An aspartate on a helix of the Solitalea cell wall-associated hydrolase (an invasion-associated protein) marked this site, placing a negative charge beside a patch of aromatic side chains. The binder was a helical miniprotein of 65 residues. All structures and binding effects described here were predicted, and none was measured.

Target sequence: MKNVKPKLYVLILLISFSACGTKKIASTGYPGSSGYVTELNAKTYATVKDKYILGFYAQELGINEKDLKDISLYRFIDEWMGVPYRIGGNSKSGIDCSGLTNLLYRNVYQVAIPRTTSQIYNKISTKPYTNLNEGDIVFMNYDGKKNSHVGIYLRNGRFFHASTSKGVMISDFNQPWYKKAYSVGGEVKR

Starting binder: MTPAEGRRRRHAERFQEGERLFREEIERLLASGEATAENLEKAAKALYARRREVSRQYDEEKRRE

That aspartate, D78, met Y48 and R51 on the binder's second helix, which also reached the target's V48 and Y52 at one end and its loop residue K166 at the other. The first helix lay against the target's Y45, M81, G82, S165 and K166. Each design was made from and compared with the reference, meaning the best design so far, initially the starting binder.

## Design 1: F15I and A35M

F15I in the first helix and A35M in the binder's loop had a negative predicted effect. F15 had rested on the target's M81 and G82, whereas A35 had no lasting contact. Branched isoleucine may fit that loop less well than a flat ring, but the new complex was too uncertain to show this. The reference stayed unchanged.

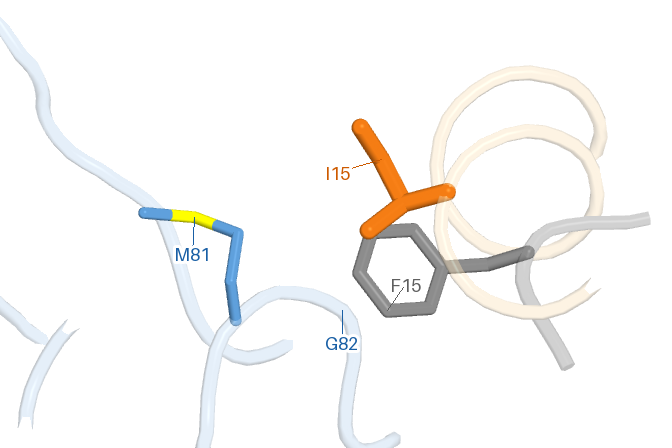
F15I beside target M81 and G82, with the old side chain in gray, the new one in orange and target residues in blue. These views use one predicted model apiece and draw its polar contacts as dashes; only those that persist from model to model count as bonds in the text.

## Design 2: E27A and A44F

The predicted effect of E27A with A44F was positive, and this design became the reference. In the second helix, A44 had reached only the target's Y52, while phenylalanine spread across Y45, V48, K49 and Y52, plausibly filling a hydrophobic gap. Position 27 stayed out of the interface. As the binder shifted, its L40 gained the target's T44 and Y45, and its E41 formed a salt bridge with K51.

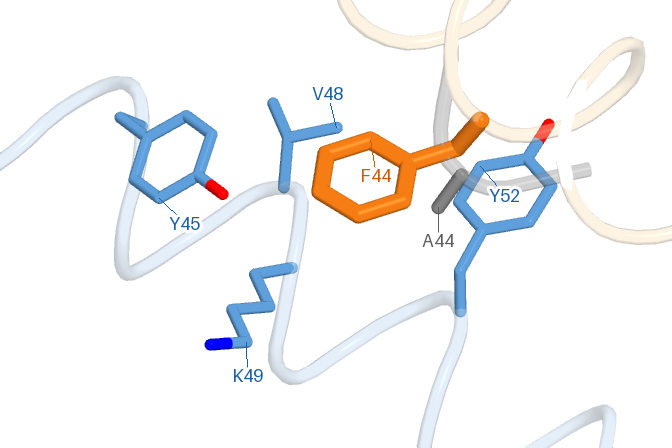
A44F with target Y45, V48, K49 and Y52.

## Design 3: R23A, S55D and Y58W

Combining R23A, S55D and Y58W gave a positive predicted effect, and all three were carried forward. Late in the second helix, D55 replaced serine's hydrogen bond to the target's K166 with a salt bridge, while W58 lay against both S165 and K166. Position 23 had no regular partner. Charge pairing and a broader ring could each suit that lysine.

The binder moved, and its R52 gained a hydrogen bond to the target's Q59. Binder H11 and D59 lost their polar links to K166, and binder K45 left the target's Y52.

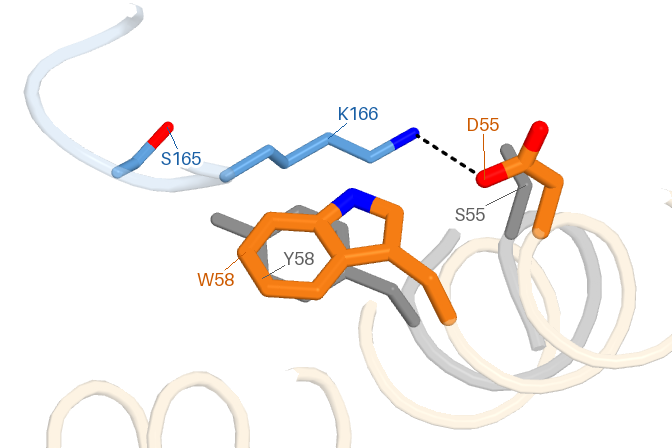
Y58W and S55D beside target S165 and K166.

## Design 4: H11F and W58Y

H11F and W58Y were neutral in predicted effect and were not kept. In the first helix, F11 leaned on the target's K166 as histidine had. Y58 held K166 but gave up packing against S165, and binder D59 regained its salt bridge to the lysine. This loop appeared to accept several kinds of ring.

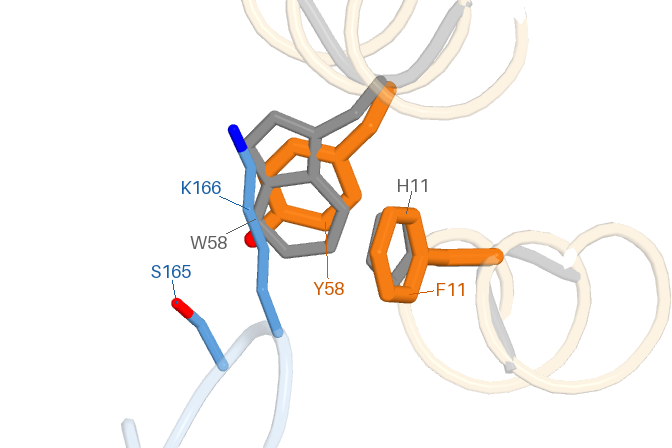
W58Y and H11F near target S165 and K166, with the old binder laid onto the new pose.

## Design 5: H11Q and L40M

For H11Q with L40M, the predicted effect was negative, so the reference stood. Glutamine only grazed the target's K166, where histidine had packed. Early in the second helix, M40 kept leucine's target partners T44, Y45 and V48. Losing the ring against the lysine was a plausible cause, although methionine's flexibility or the accompanying shift could also have mattered.

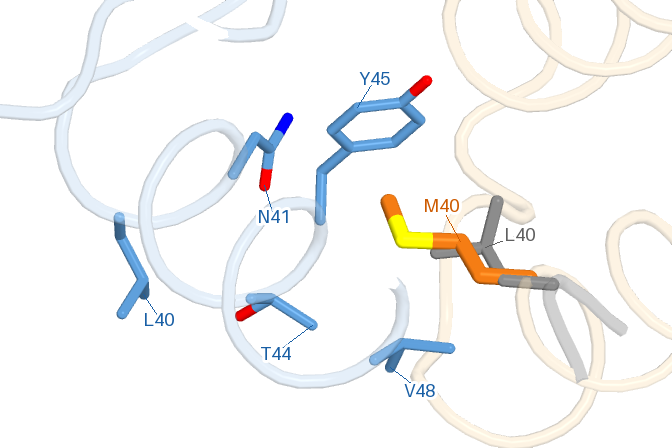
Binder edit L40M with the target's own L40, N41, T44, Y45 and V48.

## Design 6: A27E and W58Y

The reversions A27E and W58Y had a neutral predicted effect, and neither was adopted. Position 27 still had no stable partner. Y58 lost packing against the target's S165 and binder R52 lost its bond to Q59, while binder H11, K45 and D59 recovered their earlier interactions. By inference, A44F mattered more than E27A in design 2, and tryptophan was not essential to design 3.

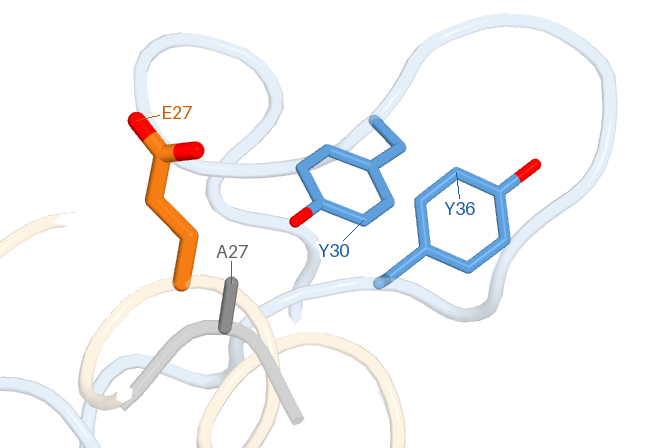
A27E with target Y30 and Y36.

## Design 7: L30A and L47R

A positive predicted effect followed L30A and L47R, making this the new reference. Neither leucine had been in lasting contact in the previous reference. From the middle of the second helix, R47 formed a salt bridge with the target's D78, and binder R51 added hydrogen bonds to Y57 and the D78 backbone. Extra positive charge at the aspartate was a likely explanation, though the edits were not tested separately.

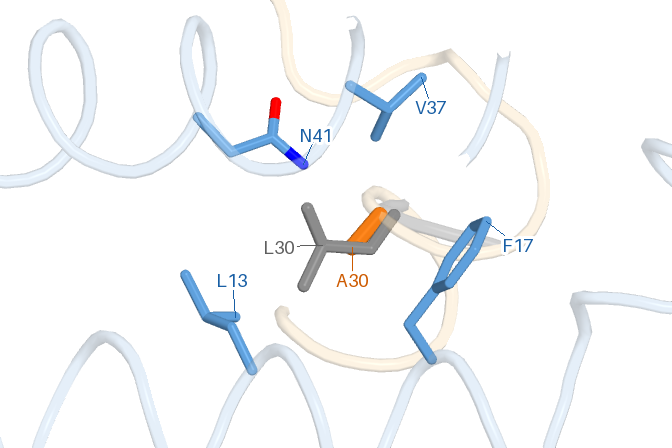
L30A with target L13, F17, V37 and N41, the old binder overlaid on the new pose.

## Design 8: L21E, E25R and A37E

Together, L21E, E25R and A37E left predicted binding about the same and were set aside. Positions 21 and 25 in the first helix did not engage the target before or after. At the start of the second helix, E37 merely brushed the target's T44 and V48, like alanine. These peripheral positions seemed tolerant of charge changes.

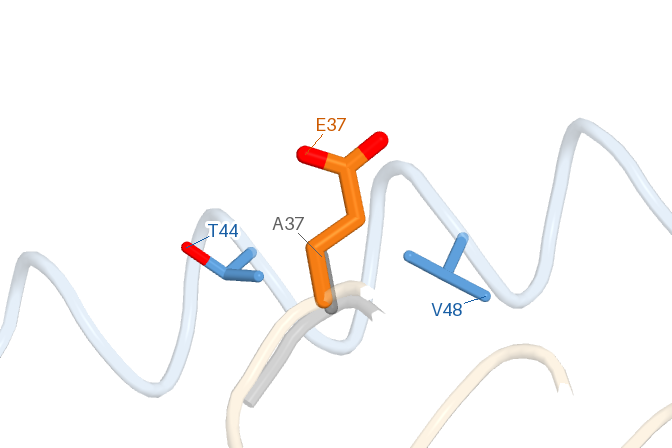
A37E near target T44 and V48.

## Design 9: T36S, L40T and D55I

The predicted effect of T36S, L40T and D55I was negative, and the reference held. The smaller, more polar T40 kept the target's Y45 and V48 but lost T44. I55 exchanged the K166 salt bridge for contact with the target's F56, while loop position 36 remained unengaged. Either loss could have been costly.

In the shifted complex, binder R51 touched F56 but lost its bond to the D78 backbone. Binder R64 and E65 reached the target's W177 and Y142, evidently without making up the difference.

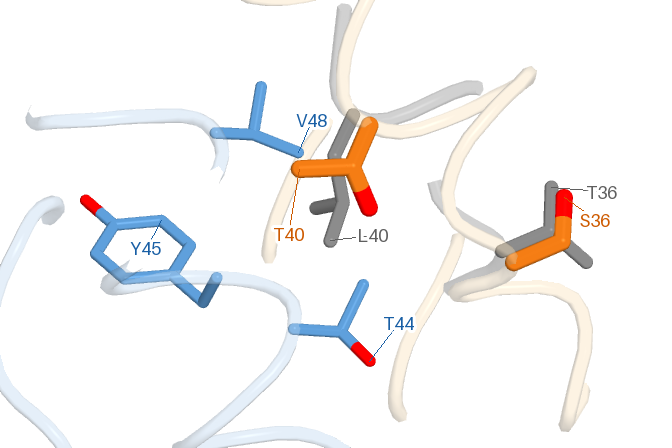
L40T and T36S with target T44, Y45 and V48.

## Design 10: A27Y and R51N

Pairing A27Y with R51N produced a negative predicted effect, and both were dropped. R51 had bonded to the target's Y57 and D78 and lain against M81, whereas asparagine, probably too short, held none of them. The binder moved, and Y27 found the target's L13 and Y36, which alanine had not reached. Those additions apparently could not replace a central side chain.

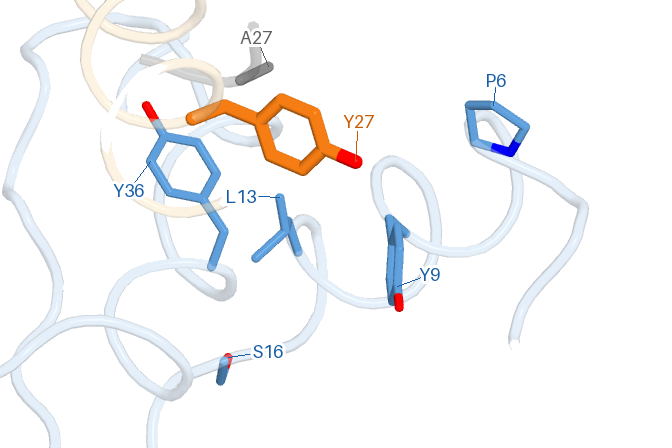
A27Y with target P6, Y9, L13, S16 and Y36.

## Design 11: A30V and Y48F

With A30V and Y48F the predicted effect was neutral, leaving the reference in place. F48 lost tyrosine's hydrogen bond and packing with the target's D78, but kept Y52 and F56 and added I53. V30 picked up the target's Y30. The hydroxyl at binder position 48 looked dispensable, although the new packing may have offset its loss.

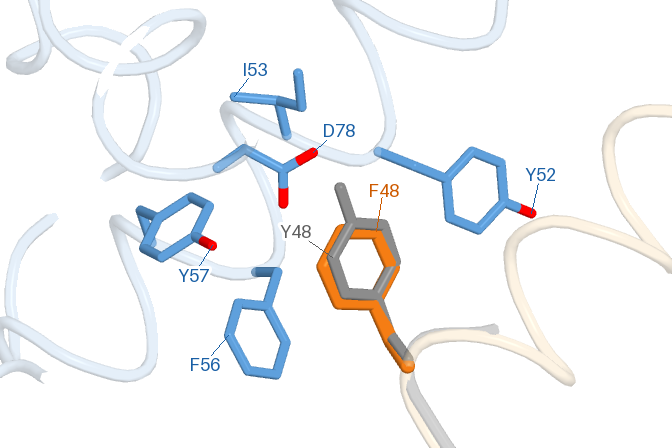
Y48F among target Y52, I53, F56, Y57 and D78.

## Design 12: H11F, A30F and W58Y

H11F, A30F and W58Y made no appreciable difference to predicted binding and were not retained. F11 and Y58 both lay on the target's K166, with the S165 packing lost as in design 4. Unlike alanine, F30 reached the target's I12, N41, A42 and Y45, yet covering more surface from this end of the first helix brought no evident benefit.

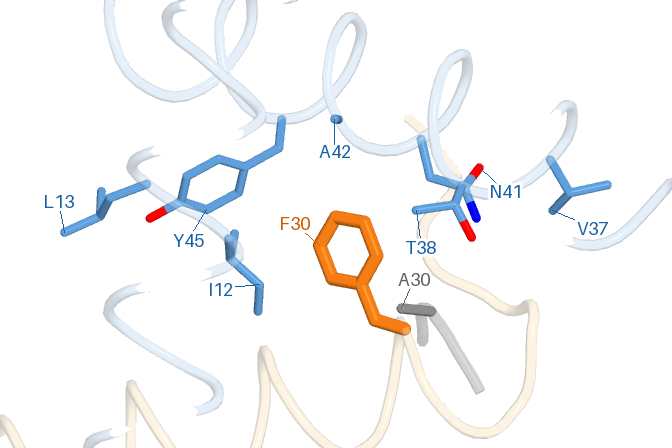
A30F with target I12, L13, V37, T38, N41, A42 and Y45.

## Design 13: F15L and Y48V

F15L and Y48V were negative in predicted effect and went no further. L15 kept the target's G82 but lost M81, and V48 on the binder kept the target's Y52 and F56 but lost D78. With the shift, binder E41 left Y52, and R51 lost its hydrogen bonds to Y57 and the D78 backbone. One or both rings may have helped seat the neighbouring side chains.

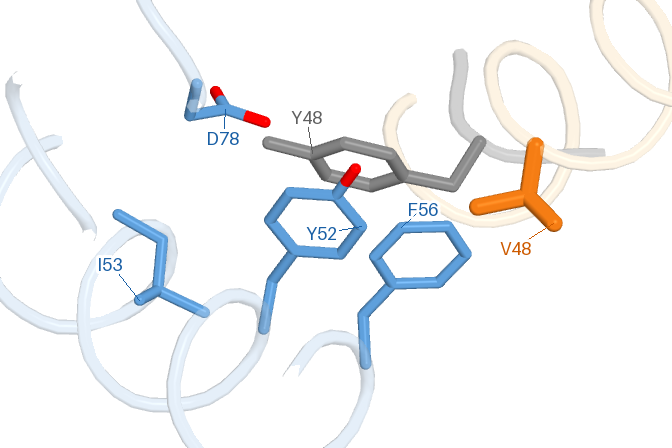
Y48V with target Y52, I53, F56 and D78.

## Design 14: F44Y and R51H

The predicted effect of F44Y with R51H was strongly negative, and the reference remained. Y44 held the target's K49 and Y52 but lost Y45 and V48, perhaps because a hydroxyl fitted poorly in that hydrophobic space. The shorter H51 kept none of arginine's contacts. Binder E41 and Y48 also lost packing against the target's V48 and D78, respectively. Disturbing two central positions together may explain the size of the drop.

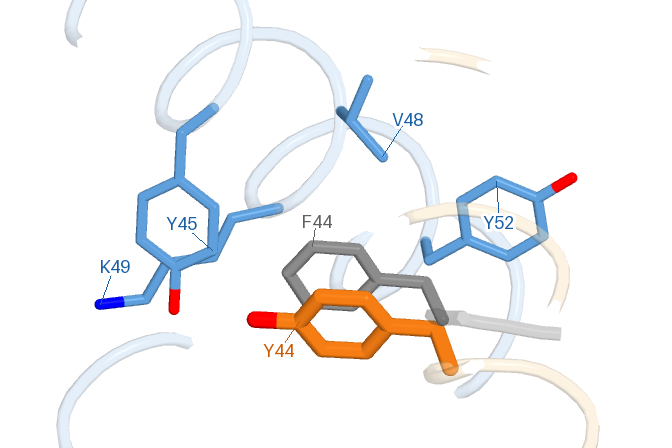
F44Y with target Y45, V48, K49 and Y52.

## Design 15: A30V, F44L and Y48K

A30V, F44L and Y48K brought a large negative predicted effect and were discarded. L44 touched only the target's Y52, and K48 left Y52, F56 and D78 for a hydrogen bond to Q59. Binder E41 lost its packing and salt bridge too. In the new pose, V30 met the target's N41, T44 and Y45, and binder A12 met P84. Since design 11 had tolerated A30V, the missing rings were the likelier cause.

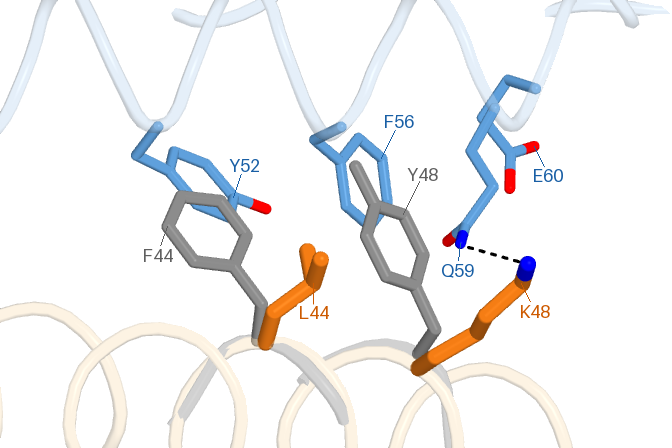
F44L and Y48K with target Y52, F56, Q59 and E60, the old binder superimposed on the new pose.

## Design 16: H11Y and Q16A

For H11Y and Q16A, both in the first helix, the predicted effect was neutral, so neither was kept. Despite some movement, Y11 lay against the target's K166 as histidine had, and position 16 stayed outside the interface. This fitted the idea that various rings can cover the lysine's hydrocarbon stem.

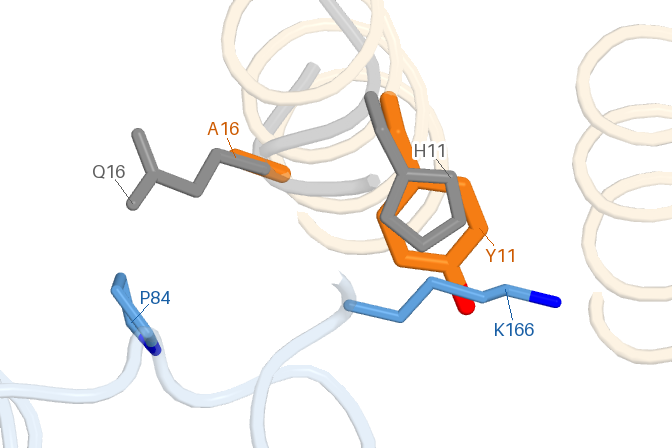
H11Y and Q16A with target P84 and K166.

## Design 17: E41I and F44W

Introducing E41I and F44W had a negative predicted effect, leaving the reference as it was. I41 still touched the target's V48 and Y52 but could not form glutamate's salt bridge with K51. W44 traded the target's Y45 for I53, and binder Y48 lost its packing against D78. An oversized ring, the missing charge or both could have been responsible.

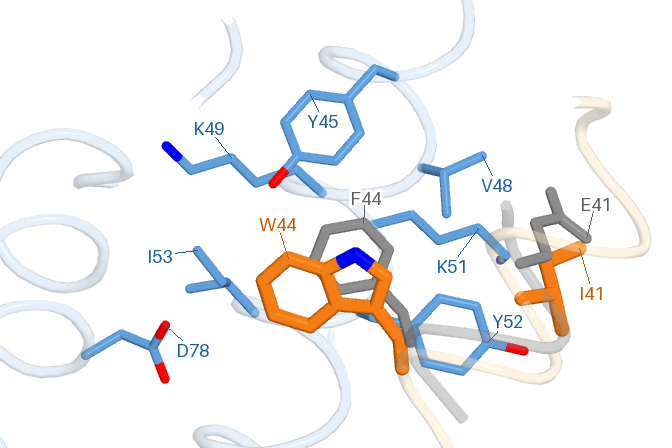
F44W and E41I with target Y45, V48, K49, K51, Y52, I53 and D78.

## Design 18: A30L and R51M

A30L with R51M was neutral in predicted effect and was not adopted. L30 only skimmed the target's N41. M51 gave up arginine's polar bonds to the target's Y57 and D78, but kept M81 and added F56. Given the asparagine and histidine designs, reach and packing seemed to matter more here than charge, at least with binder R47 available to pair with D78.

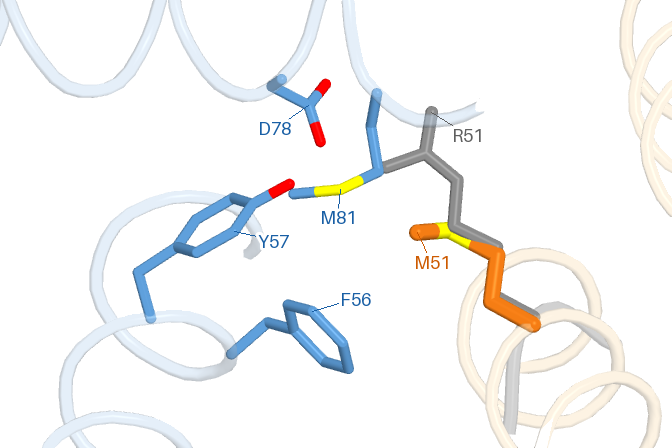
R51M with target F56, Y57, D78 and M81.

## The resulting binder

Design 7 was the best overall, with a strongly positive predicted effect relative to the start. It carried R23A, E27A, L30A, A44F, L47R, S55D and Y58W, and its interface was modelled with confidence.

Final binder: MTPAEGRRRRHAERFQEGERLFAEEIARLAASGEATAENLEKAFKARYARRREVDRQWDEEKRRE

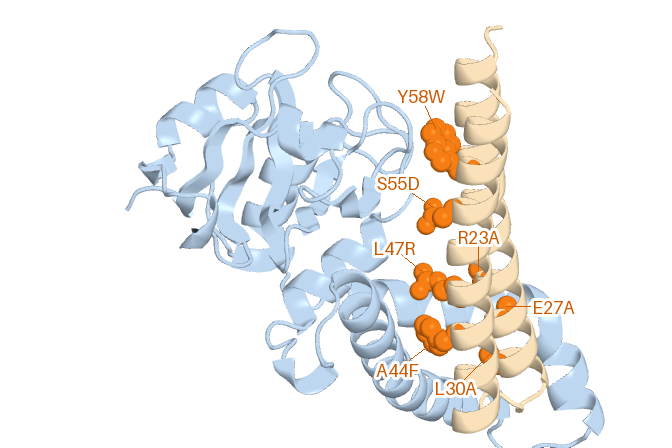
The whole final complex, with the target in pale blue, the binder in pale orange and side chains that differ from the start as orange spheres.

The predictions favored an interface carried by the binder's second helix. Against the target's helical patch from T44 to F56, they preferred leucine at 40, phenylalanine at 44 and either tyrosine or phenylalanine at 48. Around that core they favored complementary charges, with binder E41, R47 and D55 facing target K51, D78 and K166, respectively. Position 51 appeared to need a long side chain, arginine or methionine, that reached the target's M81. On the target's loops, the better designs kept binder F15 over M81 and G82, and rings at 11 and 58 against K166.

The predictions argued against replacing the rings at 11, 15, 44 or 48 with nonaromatic side chains, enlarging F44, shortening R51, putting methionine or threonine at 40, or removing the acids at 41 and 55. Because edits came in groups, each of these preferences was an inference. Extra bulk at binder positions 27 and 30 could add contacts, but no design carrying it improved predicted binding.